The target is a bacterial HEAT repeat domain-containing protein.

Target sequence: MKYLNQIELARHHWAELREASGIADNIPSAILELLKSSRPDEAENAYWKIENHVVVQGQLFESAEYVVPVLLTSLLQKQQKWVKISILELLFQIVSGEPHEEEISKGNRDLGERCREKAREGLWILYQEMMFGERYAAKDVLEVIEKDPHRLSSILMAFDS

Starting minibinder sequence: RRDRLERALEELKAEVRERADDEEAAFVVSMIEQHEDQYRDDLGDDRDDDADERYRDRLVSFAQDFID

Modelled complex:
């Protein structure tokens, strides 16, 4: 049996994508390690195997764009709290990032915008998390990507009323 | 030199340790410490009170799902 996030992960040739240390062939296994973690420390170890390679100090590498849909589709599955927080924090770091100088030199000036556009494809997944799941982590992502700030404030006000 | 950001983050970590269970507290504190180290490396001489405050608010948000 396959889940949407696993299908999305398998759609790409990760060894053809860049990350901070070279090619992104270890990113899929790091994501699976995060998703399968049974303890918070396992999730933390996996988290840094992803962040330190796709969004180093706020600087995006090519593979970050491909990680976004995998993270969003992973929120459609039941996840432990530490996994959800790690997913949302990775999303936050990626959507807040801008391309590393190496990506700019390869013509990838719009990488940050593409990451934000990909995150907006899961806008309602993030709203569901804000309302019924990890509220503050999801709100942080929405504050970066939501192009309609009145929608965000209205939903927050309606829920808290 | 010791600054207001360092004091605020120590207070946040202490609150997390008090209110979250031991395993979750360890996760959140470790994540705060890793991000704190990264922030110092990123900004260096470009730090100012406004940047520090935005960064502190970000880490408070990160921790809030564990202490509410």
């Amino acid at each position: 049996m396959k889940y949407l996030n696993q299908i999305e992960l398998a759609r790409h040739h990760w060894a053809e994508l860049r990350e901070a240390s070279g090619i992104a062939d270890n990113i899929p296994s790091a994501i699976l390690e995060l998703l399968k973690s049974s303890r918070p420390d396992e999730a933390e170890n996996a988290y840094w195997k992803i962040e330190n390679h796709v969004v180093v100090q706020g600087q995006l590498f090519e593979s970050a764009e491909y990680v976004v849909p995998v993270l969003l589709t992973s929120l459609l599955q039941k996840q432990q709290k530490w996994v959800k927080i790690s997913i949302l924090e990775l999303l936050f770091q990626i959507v807040s990032g801008e391309p590393h100088e190496e990506e700019i030199s390869k013509g990838n000036r719009d990488l940050g915008e593409r990451c934000r556009e990909k995150a907006r494809e899961g806008l309602w997944i993030l709203y569901q998390e804000m309302m019924f799941g990890e509220r503050y982590a999801a709100k942080d992502v929405l504050e970066v990507i939501e192009k309609d700030p009145h929608r965000l404030s209205s939903i927050l006000m309606a829920f808290d009323s | 030199r010791r600054d207001r950001l360092e004091r605020a983050l120590e207070e946040l970590k202490a609150e997390v340790r008090e209110r979250a269970d031991d395993e979750e507290a360890a996760f959140v504190v470790s994540m705060i410490e890793q991000h704190e180290d990264q922030y110092r490396d990123d900004l260096g001489d470009d730090r100012d009170d406004d940047a520090d405050e935005r960064y502190r608010d970000r880490l408070v948000s990160f921790a809030q799902d564990f202490i509410d």

All structures and binding outcomes are computed predictions, and none has been checked by experiment.

The first step mutates binder Met31 to Tyr in helix 2 and Phe66 to Met in helix 3. The starting design has no reliable placement on the target, so neither residue has assignable contacts. Modeling suggests that the binder loses affinity. The variant cannot be placed either, leaving the loss unexplained, and the start remains the parent sequence.

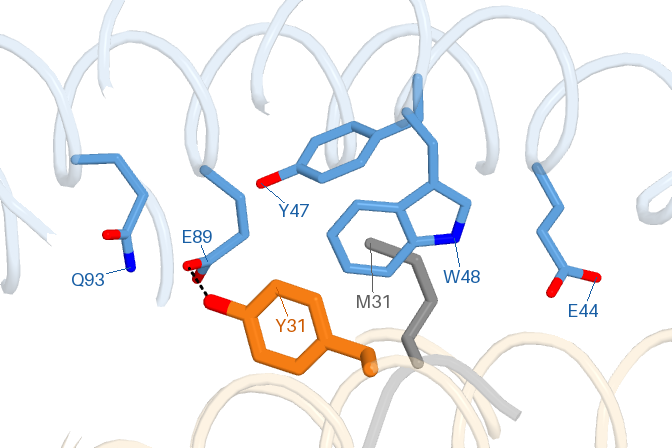
Binder Met31 to Tyr, with the old side chain in gray, the new one in orange, and target residues including Glu44, Tyr47 and Trp48 in blue. Here and below, any dashes link polar atoms that lie close in one sampled model; the discussion ignores those that don't recur across predictions.

The next step changes Met31 to Ile and His35 to Leu, both in helix 2 of the same unplaced binder. For binding to the target, the pair is predicted to be detrimental. No dependable complex emerges to suggest why, and both mutations are dropped.

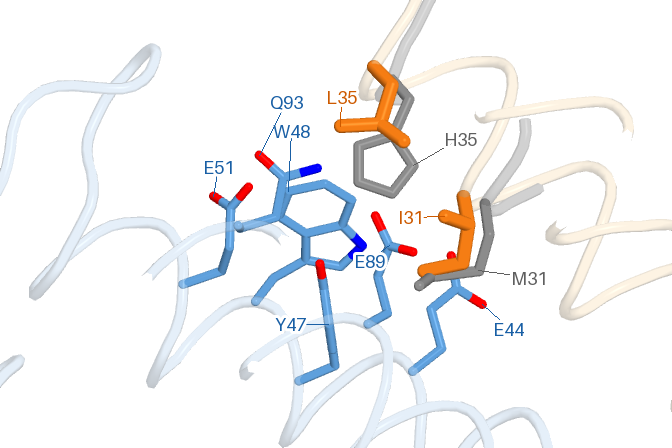
Met31 to Ile and His35 to Leu, with target Tyr47, Trp48, Glu51 and Glu89.

In binder helix 3, Phe62 to Lys is paired with Asp65 to Trp, again without known contacts. Should the binder carry both, its affinity is expected to fall. Its position stays uncertain, and the parent sequence is unchanged.

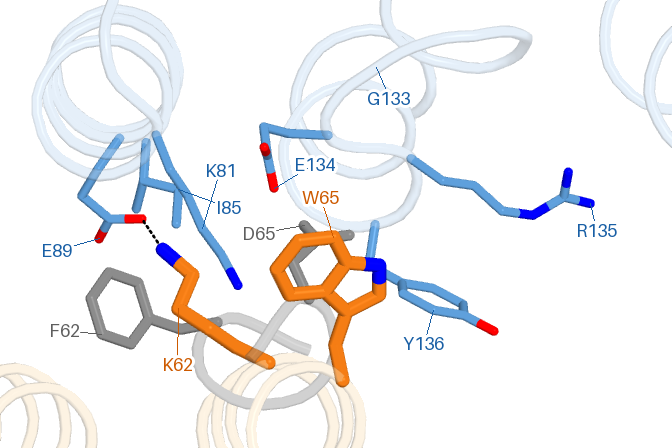
Phe62 to Lys and Asp65 to Trp, with target Lys81, Ile85, Glu89 and Tyr136.

Binder Arg58 to Val alters another helix 3 residue with no defined partner. The mutation seems to diminish predicted affinity. There is still no trustworthy interface to interpret, and valine is not kept.

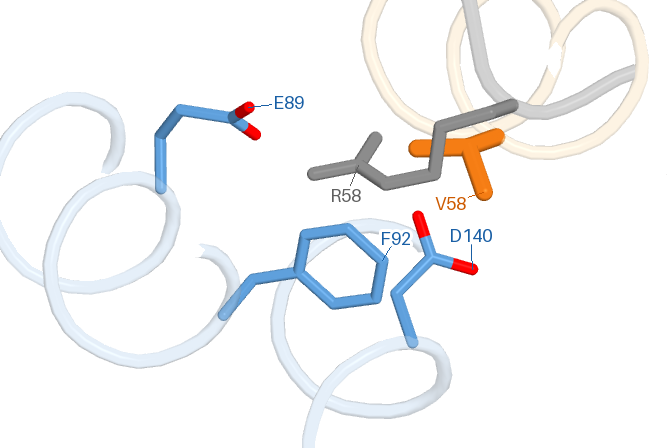
Arg58 to Val, with target Glu89, Phe92 and Asp140.

The following step combines Gln34 to His in helix 2 with Arg58 to His, still in the unplaced starting binder. Modeling suggests a gain in affinity, and this variant becomes the parent sequence. A defined complex now appears, with binder His34 against target Trp48, while binder His58 hydrogen bonds to target Glu89 and Asp140 and rests on Phe92. A compact ring that donates hydrogen bonds plausibly suits these two carboxylates, although neither mutation is tested alone.

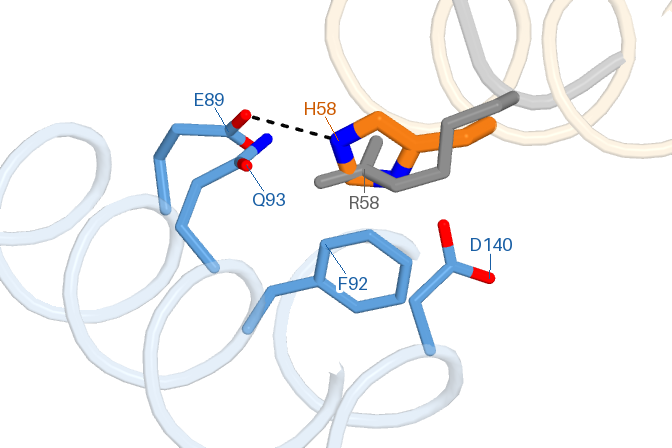
Arg58 to His, with target Glu89, Phe92, Gln93 and Asp140.

Binder His35 to Lys replaces a residue that lies against target Trp48 and hydrogen bonds to Glu89. For binding, the mutation is predicted to be beneficial, and it is carried forward. The lysine contacts target Trp48 and Glu89 and forms salt bridges with Glu51 and Glu89. Its reach and positive charge probably suit this acidic pair, outweighing a lost salt bridge between binder Glu23 and target Arg39.

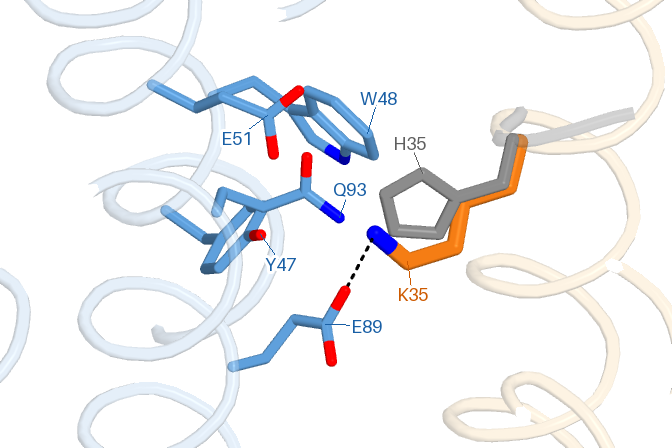
His35 to Lys, with target Trp48, Glu51 and Glu89.

Ala20 to Val in a binder loop and Asp37 to Ala in helix 2 change residues that make no lasting contact with the target. With both in place, affinity is expected to rise, and they join the parent sequence. Neither new residue engages the target. Elsewhere, binder Glu23 regains its bridge to target Arg39 while nearing the like-charged Asp41, binder Gln38 meets target Gln57, and binder His34 loses a hydrogen bond to target Trp48. The benefit may be indirect.

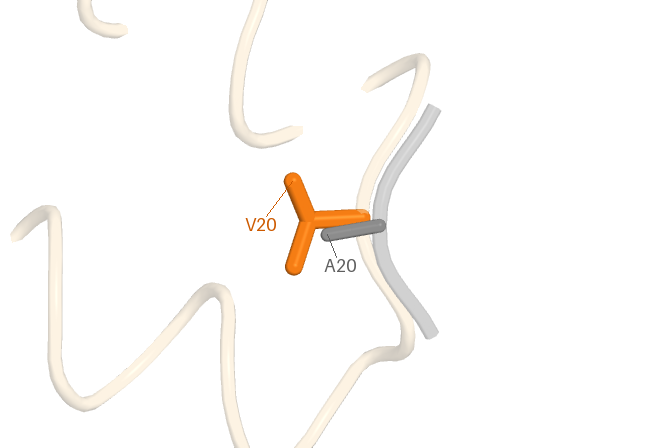
Ala20 to Val, with no target residue near enough to draw.

The next mutations are binder Phe62 to Met and, at the chain's end, Asp68 to Gly. The phenylalanine sits against target Ile85 and Glu89, and the aspartate hydrogen bonds to target Tyr136. The pair seems to leave predicted affinity about intact, and the parent sequence stays as it is. Methionine keeps only the Ile85 contact and glycine has no stable partner, suggesting that the lost interactions are dispensable.

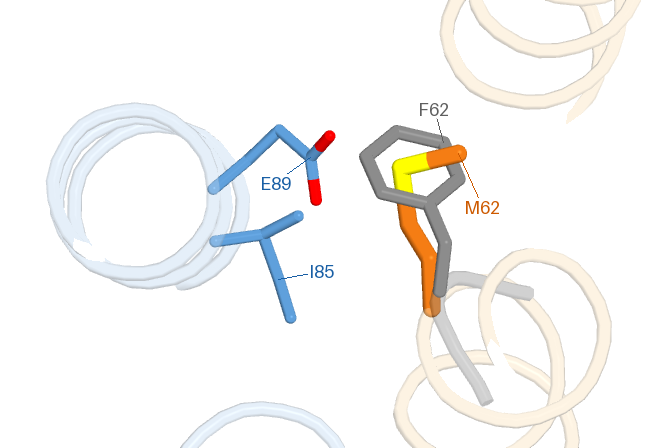
Phe62 to Met, with target Ile85 and Glu89.

Binder Glu24 to Phe replaces a helix 2 residue that only grazes target Pro40, Lys81 and Trp82. Modeling suggests that the binder loses affinity, so glutamate stays. The ring settles against target Pro40 and Trp82, while binder Gln38 leaves target Gln57 and binder Glu23 moves away from target Asp41. Added bulk here may shift the helix unfavorably.

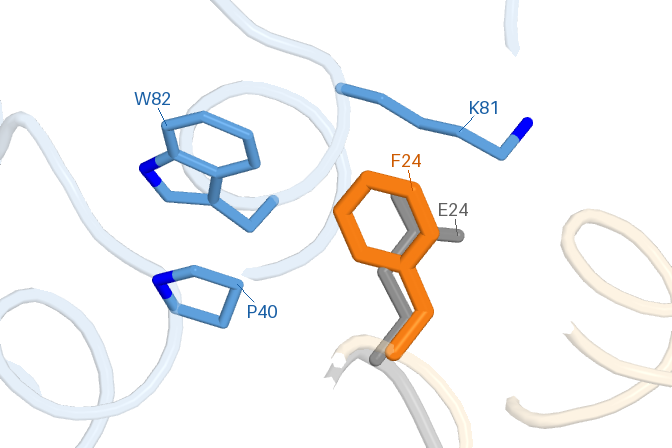
Glu24 to Phe, with target Pro40, Lys81 and Trp82.

Binder Lys35 to Tyr is then combined with His58 to Tyr. In the parent sequence, the lysine bridges target Glu51 and Glu89, touches Trp48 and hydrogen bonds to Tyr47, while the histidine engages target Glu89, Phe92 and Asp140. Should the binder carry both tyrosines, its affinity is expected to fall sharply, and they are discarded. The complex can no longer be modelled with confidence. Larger, neutral rings probably disrupt the polar network around target Glu89, though their separate effects are unknown.

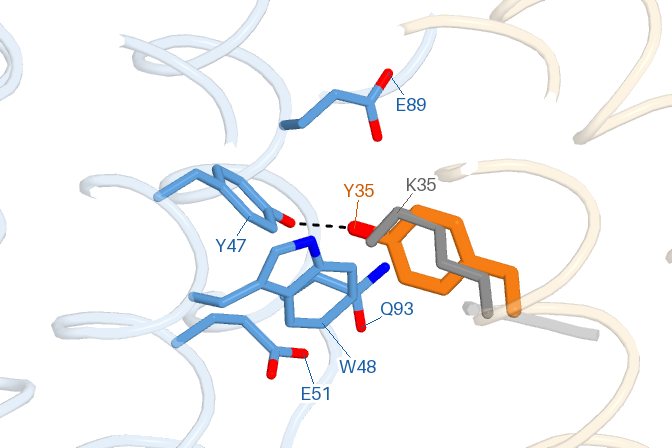
Lys35 to Tyr, with target Tyr47, Trp48, Glu51 and Glu89.

Phe62 to Val and Phe66 to Ala change two binder rings that share target Ile85, the first also touching Glu89 and the second Lys81. The pair seems to diminish predicted affinity greatly and is not kept. The binder again lacks a reliable placement. Since methionine is tolerated at position 62, the likely problem is too little hydrophobic bulk over target Ile85, from either or both mutations.

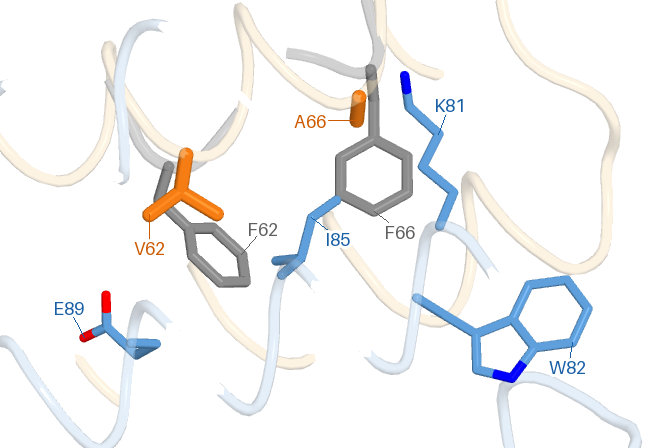
Phe62 to Val and Phe66 to Ala, with target Lys81, Trp82, Ile85 and Glu89.

In binder helix 2, Phe27 to Trp accompanies Gln38 to Gly. The phenylalanine nestles among target Pro40, Glu44 and Trp82, while the glutamine touches target Trp48 and Gln57, hydrogen bonds to Asn52 and has a backbone hydrogen bond with Gln57. Modeling suggests a loss of affinity, and the parent sequence stands. Tryptophan adds contact with target Ile85 and a hydrogen bond to the Pro40 backbone, but glycine merely brushes Gln57. Binder Phe66 gains target Trp82, and binder Ser61 loses its packing with target Tyr136. Glycine's missing side chain and weak helix propensity may explain the result, though tryptophan could contribute.

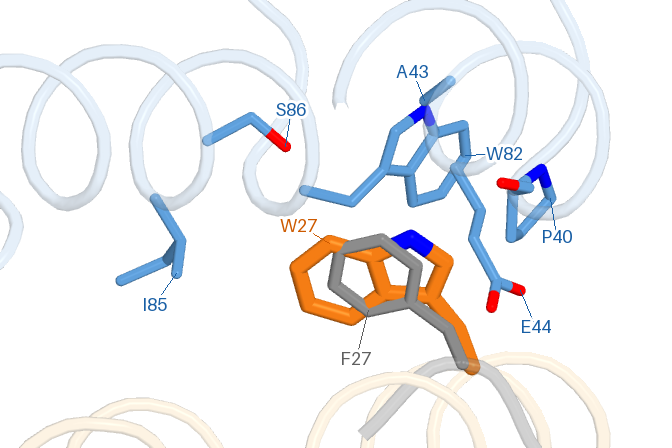
Phe27 to Trp, with target Pro40, Glu44, Trp82 and Ile85.

Asp21 to Glu changes a binder loop residue with no regular target partner, and Asp42 to Ala a helix 2 residue that skims target Gln57. For binding, the combination is predicted to be beneficial, and both mutations are retained. Binder Ala42 now rests against target Gln57 as binder Gln38 gives up that packing, and Glu21 stays free. A small, helix-favoring residue may fit this edge better, but its effect is not isolated.

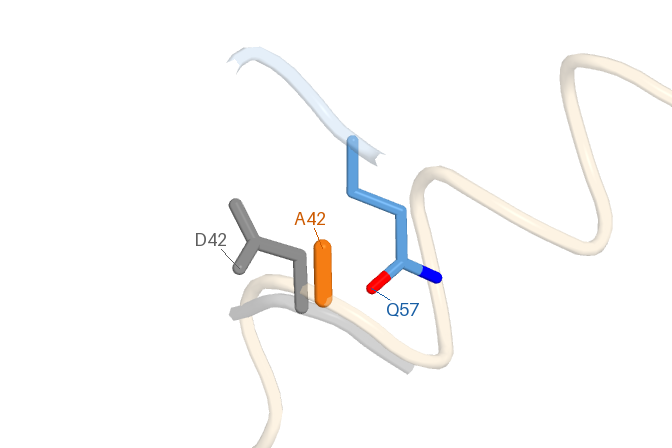
Asp42 to Ala, with target Gln57.

Binder His34 to Glu is paired with Ala51 to Gln in helix 3. The histidine leans on and hydrogen bonds to target Trp48, whereas the alanine has no persistent contact. Should the binder carry both, its affinity is expected to rise, making this the new parent sequence. Binder Glu34 still touches target Trp48, binder Gln51 remains unengaged, and binder Asp41 gains a hydrogen bond to target Gln57. That bond may help, but the contacts do not show which mutation matters.

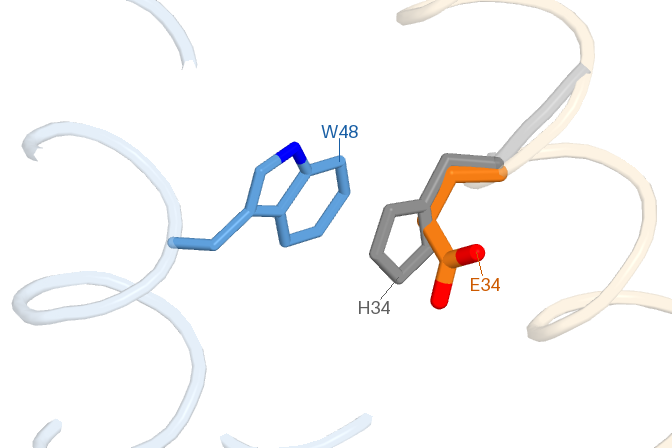
His34 to Glu, with target Trp48.

Binder Glu34 to His revisits the residue beside target Trp48, together with Asp48 to Thr in a binder loop that has no consistent target contact. The pair seems to leave predicted affinity essentially intact and is not adopted. Histidine also lies against the tryptophan, and threonine finds no partner, suggesting that position 34 accepts either side chain.

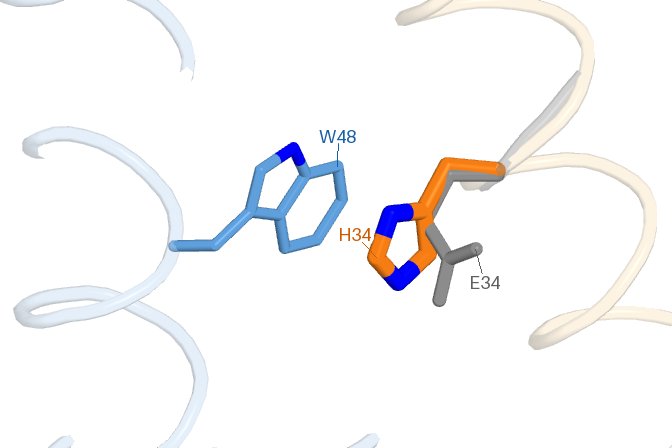
Glu34 to His, with target Trp48.

Binder Glu23 to Gln and Glu24 to Trp alter neighbors in helix 2. The former bridges target Arg39, touches Pro40 and lies near Asp41, while the latter only skirts target Pro40, Lys81 and Trp82. Modeling suggests that the binder loses affinity, and neither is kept. Glutamine retains only Pro40, and tryptophan spreads over target Arg39, Pro40, Ala43 and Trp82. Some contacts form elsewhere, but binder Phe27, Met31 and Phe66 lose target Trp82, Glu44 and Lys81, respectively. As with phenylalanine, a large ring at position 24 may displace existing packing, and the missing salt bridge could add to the cost.

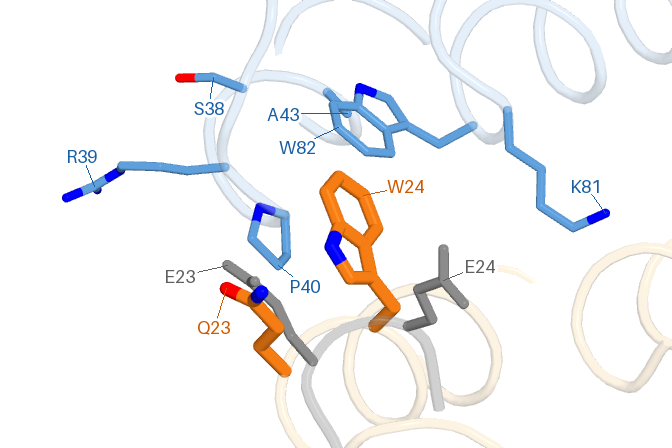
Glu23 to Gln and Glu24 to Trp, with target Arg39, Pro40, Ala43 and Trp82.

The best design carries Ala20 to Val, Asp21 to Glu, Gln34 to Glu, His35 to Lys, Asp37 to Ala, Asp42 to Ala, Ala51 to Gln and Arg58 to His. Its predicted binding is far better than that of the start, and its interface is modelled with confidence.

Final sequence: RRDRLERALEELKAEVRERVEDEEAAFVVSMIEEKEAQYRDALGDDRDDDQDERYRDHLVSFAQDFID

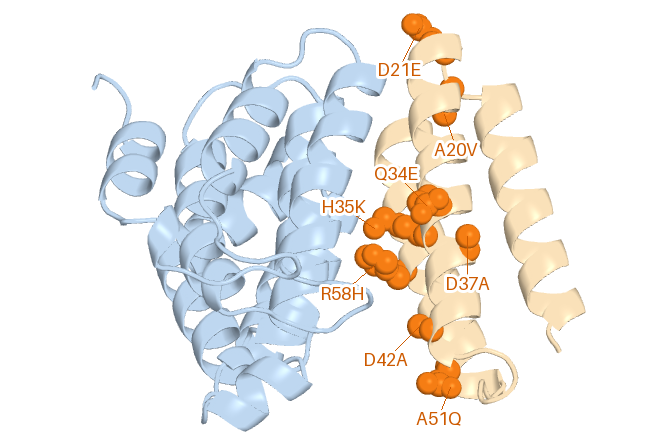
The final complex, with the target in pale blue, the binder in pale orange and side chains that differ from the start as orange spheres.

Against this target, the predictions favor positive charge and hydrogen bond donors facing the acidic Glu51, Glu89 and Asp140, supplied by binder Lys35 and His58. They also favor substantial hydrophobic side chains nearby: binder Phe27 against target Pro40 and Trp82, binder Met31 against target Tyr47 and Trp48, and binder Phe66 with Phe or Met at position 62 over target Ile85. Around these, the favored design pairs binder Glu23 with target Arg39, binder Gln38 with target Asn52, binder Asp41 and Ala42 with target Gln57, and binder Asp65 with the target backbone from Arg135 to Ala137. The predictions disfavor large aromatics at binder position 24, paired tyrosines at 35 and 58, small residues at both 62 and 66, and tryptophan at 27 combined with glycine at 38.